# Recognition of DarP by a nanobody

The target is the dual-action ribosomal maturation protein DarP from Pseudomonadota: MEEDLEDLPISKSQIKRDLHDLKILGKSLINLPEKKFMHIPISDKLREAIVSARTMKHGALARQLKFIGSLMQDEDDIAIRSALEKADQPLKEEVEKFHQLEQWRDNLLQGDQELLNELVEKFENLERQHVNQLIRNAKKEYKLSKSPKSSRLLFKYLTEMQDT

The starting nanobody, numbered sequentially along its chain: QVQLVESGGGLVQAGGSLRLSCAASGSISRRPDMGWYRQAPGKQRELVAVILSGGITVYADSVEGRSTISSDNAKNTVYLQLSSLKPEDTAVYYCNAYLVSPSNLLTGYDYWGQGTQVTVSS

This is the structural model for those sequences.
Amino acid sequence: MEEDLEDLPISKSQIKRDLHDLKILGKSLINLPEKKFMHIPISDKLREAIVSARTMKHGALARQLKFIGSLMQDEDDIAIRSALEKADQPLKEEVEKFHQLEQWRDNLLQGDQELLNELVEKFENLERQHVNQLIRNAKKEYKLSKSPKSSRLLFKYLTEMQDT
Amino acid sequence: QVQLVESGGGLVQAGGSLRLSCAASGSISRRPDMGWYRQAPGKQRELVAVILSGGITVYADSVEGRSTISSDNAKNTVYLQLSSLKPEDTAVYYCNAYLVSPSNLLTGYDYWGQGTQVTVSS
């Protein structure tokens, strides 16, 4: 909710080369799988900066994101966005993974403790107490007309566990 | 890119009903979580109802029992039926879609419609 006014469409936002938007675009390239990343039309300098960022954490990553944002000013952001849209086409395996994660999220939100037991047993780093806290928070957020932050965090948490 | 177009707003007397529609178009590779939000003048935007991509519906307390969110996946359209409308329901109603990136499941994007005005007179 606190970020909502900047997320709303404004008549000039589509064409404006906002440093904030360029940083977000650059960050999305860091998280892109290599198979798709190799086809994005960017300069060698930006490509090297993004690859370097993938091994960074915390403060080093924050500094690298600022550097990437400055490099993005010299790139064709329209061509980059077009290539990202094409690269967002899912592979069959990725579609099946997404559907499973959706089902897990939804069933957990509905109180399926048997599923939670199975997931805790299946994934070494999955913490029952954290999942239950996210579920409680999600229900409270919905009741209070707040953004569904915890439901989204639950999905991300399950995604991270499945990837480890 | 996803575009959302709301319709069905207007002026209605207290106690009346409205059905809002939100048609989604564009590059939709996965079924999004869809929702309705509203913003009255001088207030923060607040959640009204959500239909999750798996079909689960959730309602804010302020509209529970007076609203129904539903979807027609064949038409990529989400509906919000409001009944027993009160003057405090007066707001601009926005459709929202939250789409997880198919290439990176840790990244999601919010899309917003331009809104439709609902005015409830006493």

Every structure here is predicted, and every effect comes from comparing computed interfaces rather than from measurement.

## CDR3 and the surface around target F98 and K156

The first variant swaps R to S at position 30 and L to P at position 105, and is predicted to be a weaker binder. In CDR1, R30 rests against target F98, which serine only grazes. In CDR3, proline keeps the leucine's contact with target F98 but trades target K97 for T159. Binder P102 gains contact with target V95 and F98, while binder V100 leaves target F155. Poorer packing around these aromatic rings may be the cost, though neither swap is isolated. The starting design remains the running best.

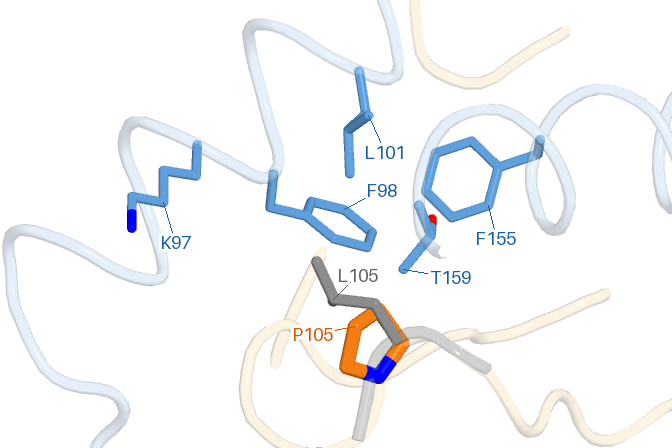
L to P at position 105, with the old side chain gray, the new one orange, and target residues including K97, F98 and T159 blue. Throughout, dashed lines are the polar contacts of just the one model drawn; the text follows the consensus of the predictions, so the two can differ.

When L to D at position 106 and D to R at position 110 are modelled together, the complex is strongly destabilized. In the running best's CDR3, L106 lies against target K156, T159 and E160, and D110 forms a salt bridge with target R152. The variant cannot be placed reliably, so its contacts are unknown. Repulsion is plausible at either site, with aspartate near target E160 and arginine facing target R152.

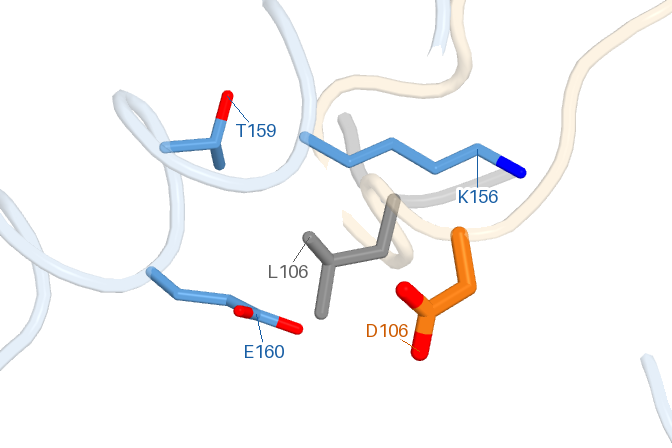
L to D at position 106, laid onto the earlier pose beside target K156, T159 and E160.

The variant with L to N at position 105 is predicted to lower affinity. Leucine covers target K97 and F98, whereas asparagine finds no lasting partner, and neighbouring binder L106 loses target K156 and E160. New contacts from binder G54 and P102 do not compensate. This lone swap suggests that the surface around target F98 prefers a nonpolar side chain to a small amide.

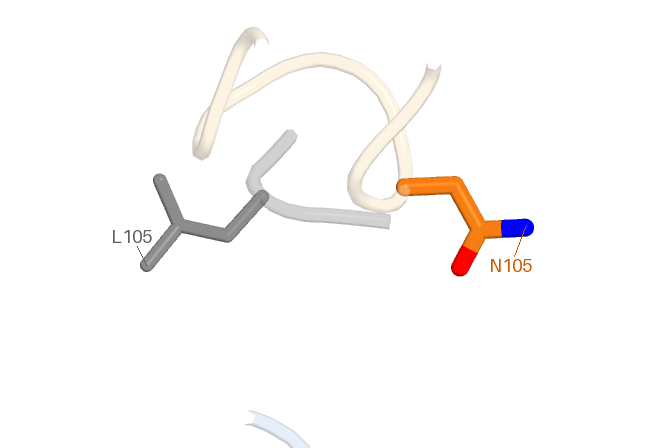
L to N at position 105, with the old binder laid onto the new pose.

For S to I at position 29 with L to Q at position 106, the computed effect on binding is about nil. Isoleucine reaches target P90 from a previously idle position, while glutamine replaces the leucine's packing with a hydrogen bond to the backbone of target K156. Binder R30 also moves from target F98 to H99 and E102. Position 106 may tolerate a neutral polar residue, or the swaps may offset each other. Neither is kept.

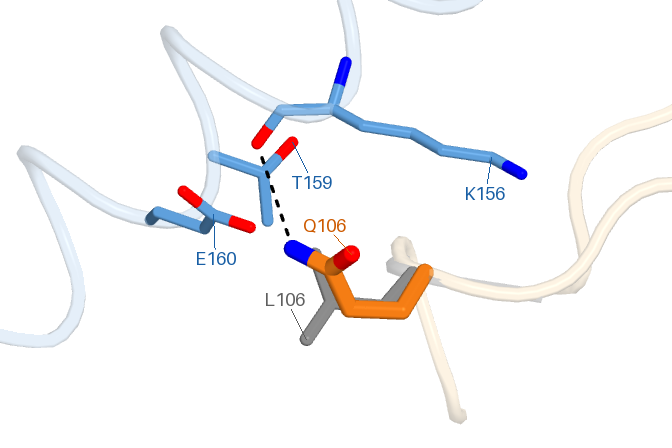
L to Q at position 106, with target K156, T159 and E160.

## The loops facing target D106, F98 and R152

The variant carrying I to A at position 56 is expected to bind about as well as the running best. Alanine still touches target D106 and Q110, and the CDR2 backbone gains hydrogen bonds to target Q103 and D106. These may make up for the smaller side chain. The swap is not retained.

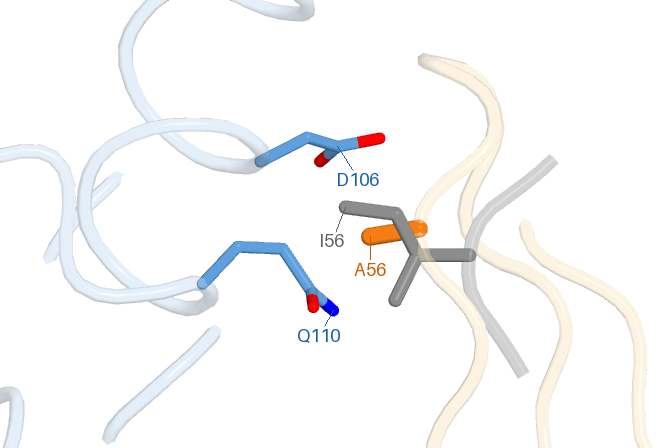
I to A at position 56, with target D106 and Q110.

Swapping I to F at position 56 and P to L at position 102 is predicted to make the nanobody a stronger binder. Phenylalanine lies against target L109 and Q110, where isoleucine meets D106 and Q110, and the backbone of binder G54 gains a hydrogen bond to target D106. In CDR3, proline only brushes target E94, but leucine reaches target P90 and F98. Both larger side chains find nonpolar partners, so either or both could explain the gain. This variant becomes the running best.

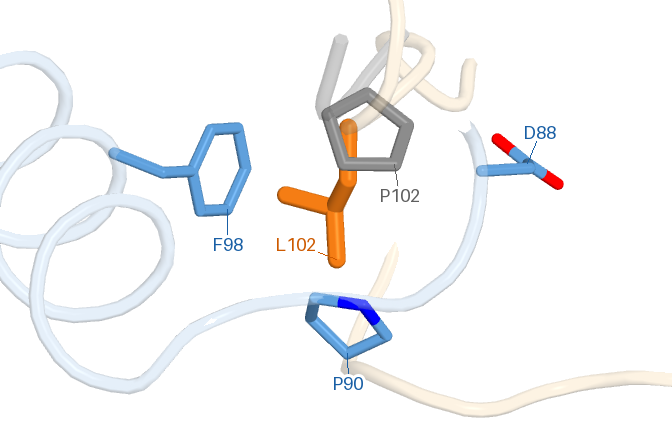
P to L at position 102, with target D88, P90 and F98.

When R to P at position 31 is modelled, the complex is essentially unaffected. Both residues make only glancing contact with target E102, which may be why the charge is dispensable. The CDR2 backbone gains hydrogen bonds to target D106, while binder L102 loses target P90. The running best keeps its arginine.

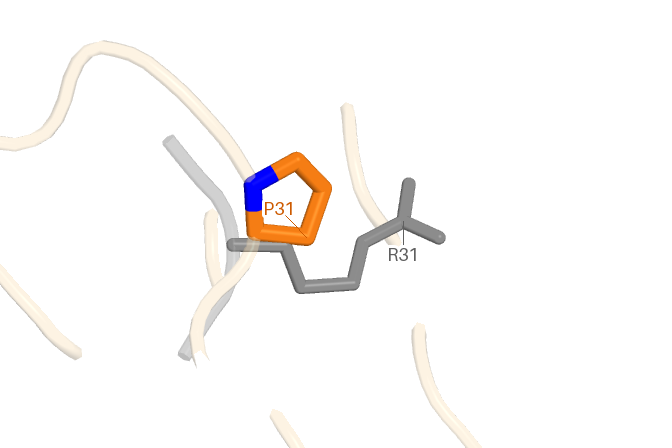
R to P at position 31 of the binder.

The variant with Y to W at position 98 is predicted to enhance affinity. Both rings lie against target R152, and the broader indole may offer a better face for its positively charged guanidinium group. Changes elsewhere could also contribute: binder R30 moves from target F98 to H99, and the backbones of binder G54 and G55 gain hydrogen bonds to target Q103 and D106, respectively. Tryptophan joins F56 and L102 in the running best.

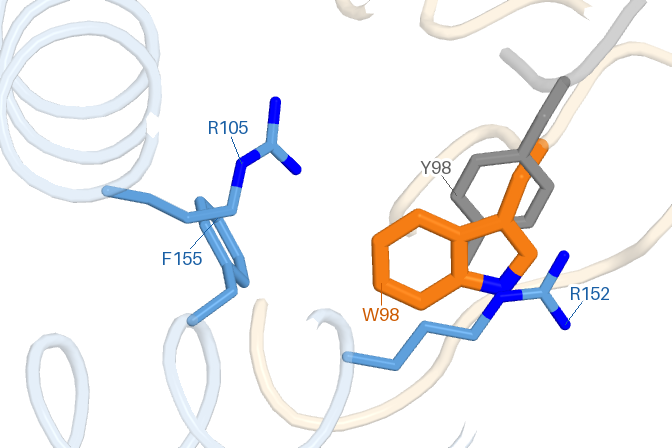
Y to W at position 98, with target R105, R152 and F155.

## CDR1 and CDR2 along the helix bearing target R105

For G to D at position 54, the computed effect on binding is strongly unfavorable. The glycine's backbone hydrogen-bonds to target Q103 and D106, whereas the variant yields no dependable binding geometry. Aspartate probably crowds this close approach and brings a negative charge up to target D106. The turn may also need a backbone shape that only glycine adopts easily.

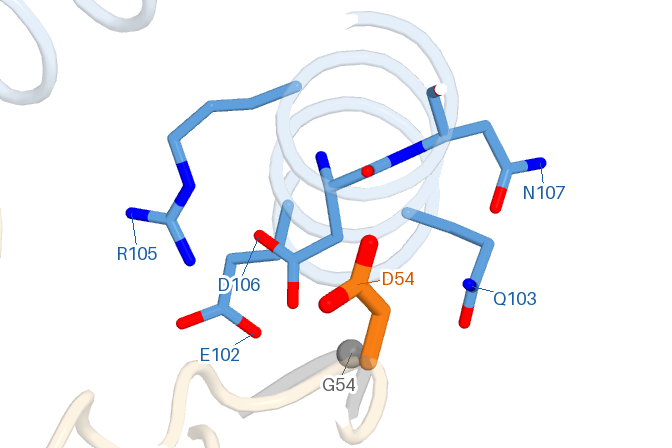
G to D at position 54, laid onto the earlier pose near target E102, Q103, R105 and D106.

The variant carrying T to S at position 57 is expected to bind much as the running best does. Neither residue engages the target consistently, so removing a methyl group changes little. Threonine stays.

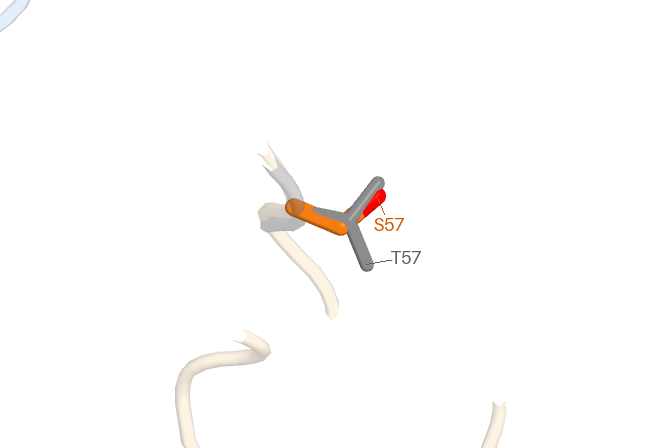
T to S at position 57 of the binder.

Swapping S to R at position 27 and D to E at position 33 leaves a much weaker binder in the prediction. Arginine forms a salt bridge with target D88, where serine has no regular partner. Binder D33 pairs with target R105 despite the like charge of target E102 nearby, but the longer glutamate pairs with target R152 instead. CDR2 also loses backbone hydrogen bonds to target Q103 and D106, and binder V50 leaves target Y142. The redirected salt bridge is a plausible cause, although the swaps are not tested separately.

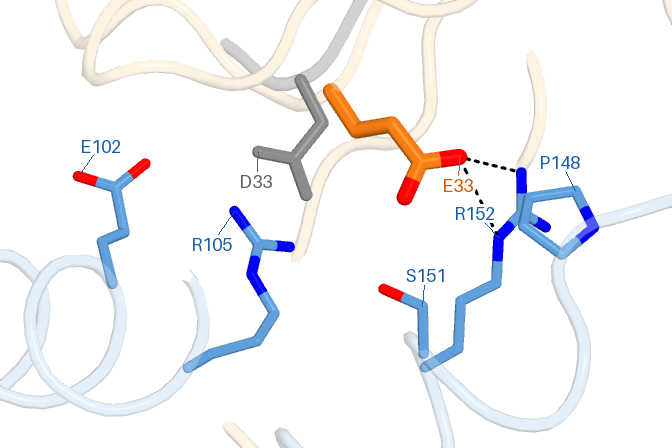
D to E at position 33, with target residues including E102, R105 and R152.

When R to S at position 30 and L to T at position 52 are modelled, the complex is destabilized. Serine touches target F98 but gives up the arginine's hydrogen bond to target H99 and salt bridge with target E102. Leucine spans target R105 and D106, while the shorter threonine hydrogen-bonds to D106 and loses R105. Lost reach at either position could be responsible. Both variants with serine at position 30 fare worse, but each carries a second swap.

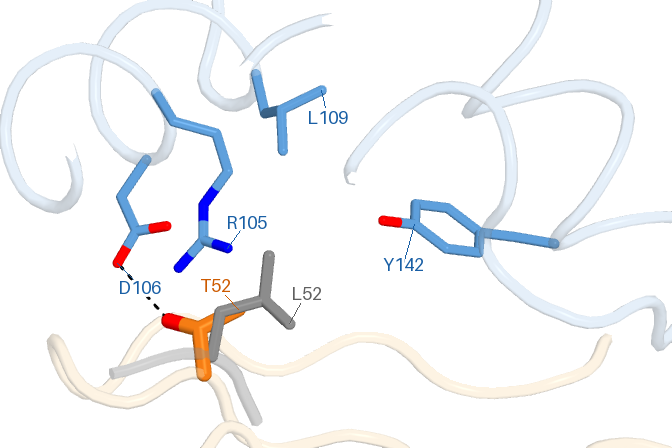
L to T at position 52, with target R105, D106, L109 and Y142.

## Around target Y142, H99 and R152

The variant with V to L at position 50 and L to Q at position 52 is predicted to roughly preserve affinity. Leucine keeps the valine's contact with target Y142 and adds P148. Glutamine stays against target R105 and hydrogen-bonds to target D106 and S151. In the framework, however, L47 and A60 lose contacts around target Y142 and S145, even as binder Y37 meets target S147. Gains and losses seem to cancel, and neither swap is kept.

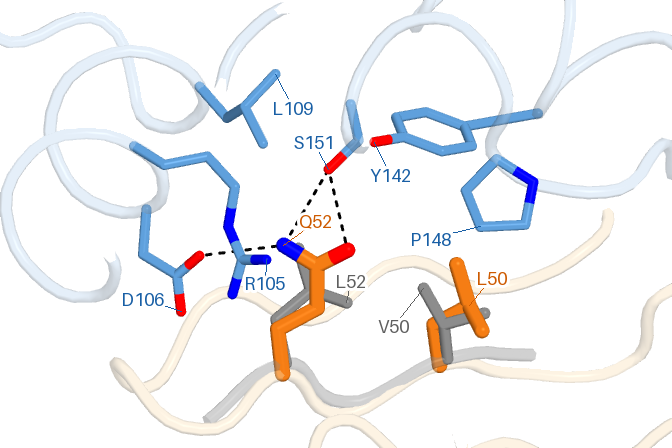
V to L at position 50 and L to Q at position 52, with target residues including R105, D106, Y142, P148 and S151.

For R to K at position 30 with V to L at position 100, the computed effect on binding is unfavorable. Lysine preserves the salt bridge with target E102 and still touches target H99, but loses the hydrogen bond to it. Leucine meets target F98 and F155 as valine does. Elsewhere, binder A60, D61 and L106 lose contacts with target S145, K143 and T159, respectively. The missing guanidinium or the added bulk at position 100 may unsettle the fit.

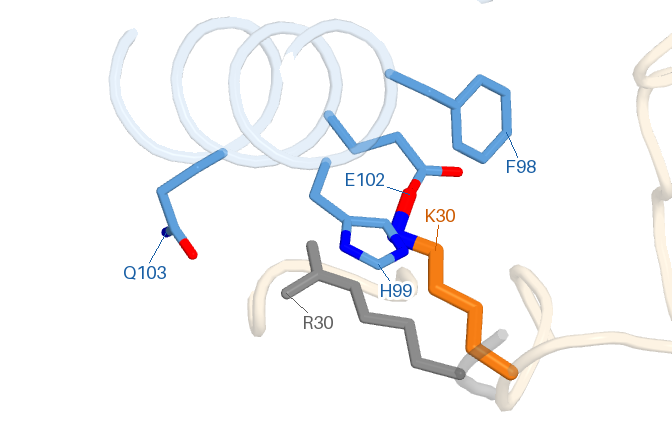
R to K at position 30, with target F98, H99, E102 and Q103.

The variant carrying W to Q at position 98 is expected to bind about as tightly as the running best. A hydrogen bond to target R152 replaces the ring's packing, and the nanobody shifts on the target. CDR1 gains hydrogen bonds to target D88 and Q89, while binder R30 stops leaning on target H99 and binder L47 loses its backbone pairing with target S145. An aromatic ring thus seems not to be the only solution here, though the alternative involves a different pose. Tryptophan stays.

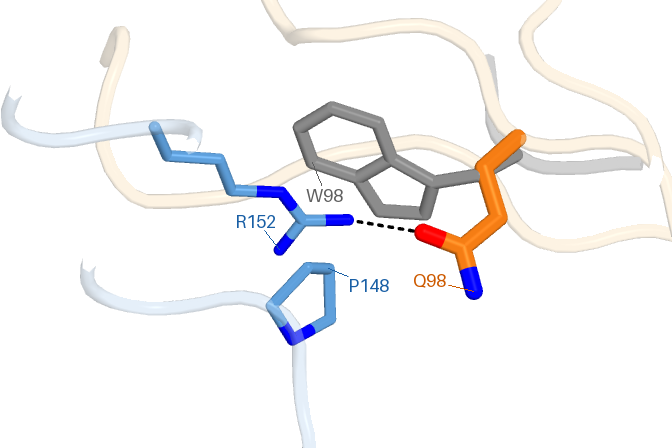
W to Q at position 98, with the old binder laid onto the new pose beside target P148 and R152.

## The whole interface

The best design carries I to F at position 56, Y to W at position 98 and P to L at position 102. Its interface is modelled with confidence, and it is predicted to bind far better than the starting nanobody.

Its sequence is: QVQLVESGGGLVQAGGSLRLSCAASGSISRRPDMGWYRQAPGKQRELVAVILSGGFTVYADSVEGRSTISSDNAKNTVYLQLSSLKPEDTAVYYCNAWLVSLSNLLTGYDYWGQGTQVTVSS

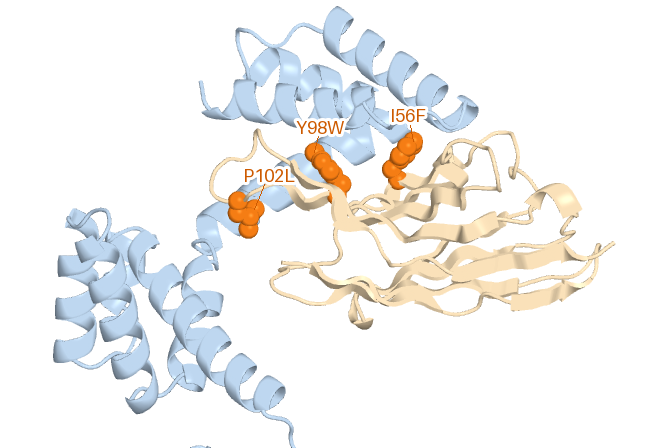
The final complex, with the target pale blue, the binder pale orange and the side chains that differ from the start as orange spheres.

The predictions favor nonpolar CDR3 side chains around target F98, F155 and T159, supplied by binder V100, L102, L105 and L106, with the most direct evidence for L105. Target R152 is met by binder D110 and by position 98, where tryptophan outperforms tyrosine and glutamine does about as well as tryptophan in a shifted pose. Binder F56 covers target L109 and Y142, though its benefit is seen only together with L102.

Along the target helix from H99 to D106, the favored arrangement has arginine at binder position 30, aspartate at 33, a side chain long enough to reach target R105 at 52, and glycine at 54 for close backbone hydrogen bonding. Framework L47, A60 and D61 hold the target's stretch from Y142 to S145, while binder positions 31 and 57 tolerate the swaps tried.

The predictions argue against aspartate at binder position 54 and asparagine at 105. With less certainty, because the swaps come in pairs, they also discourage replacing binder R30, lengthening D33, reversing the charge of D110 or placing an acid at position 106.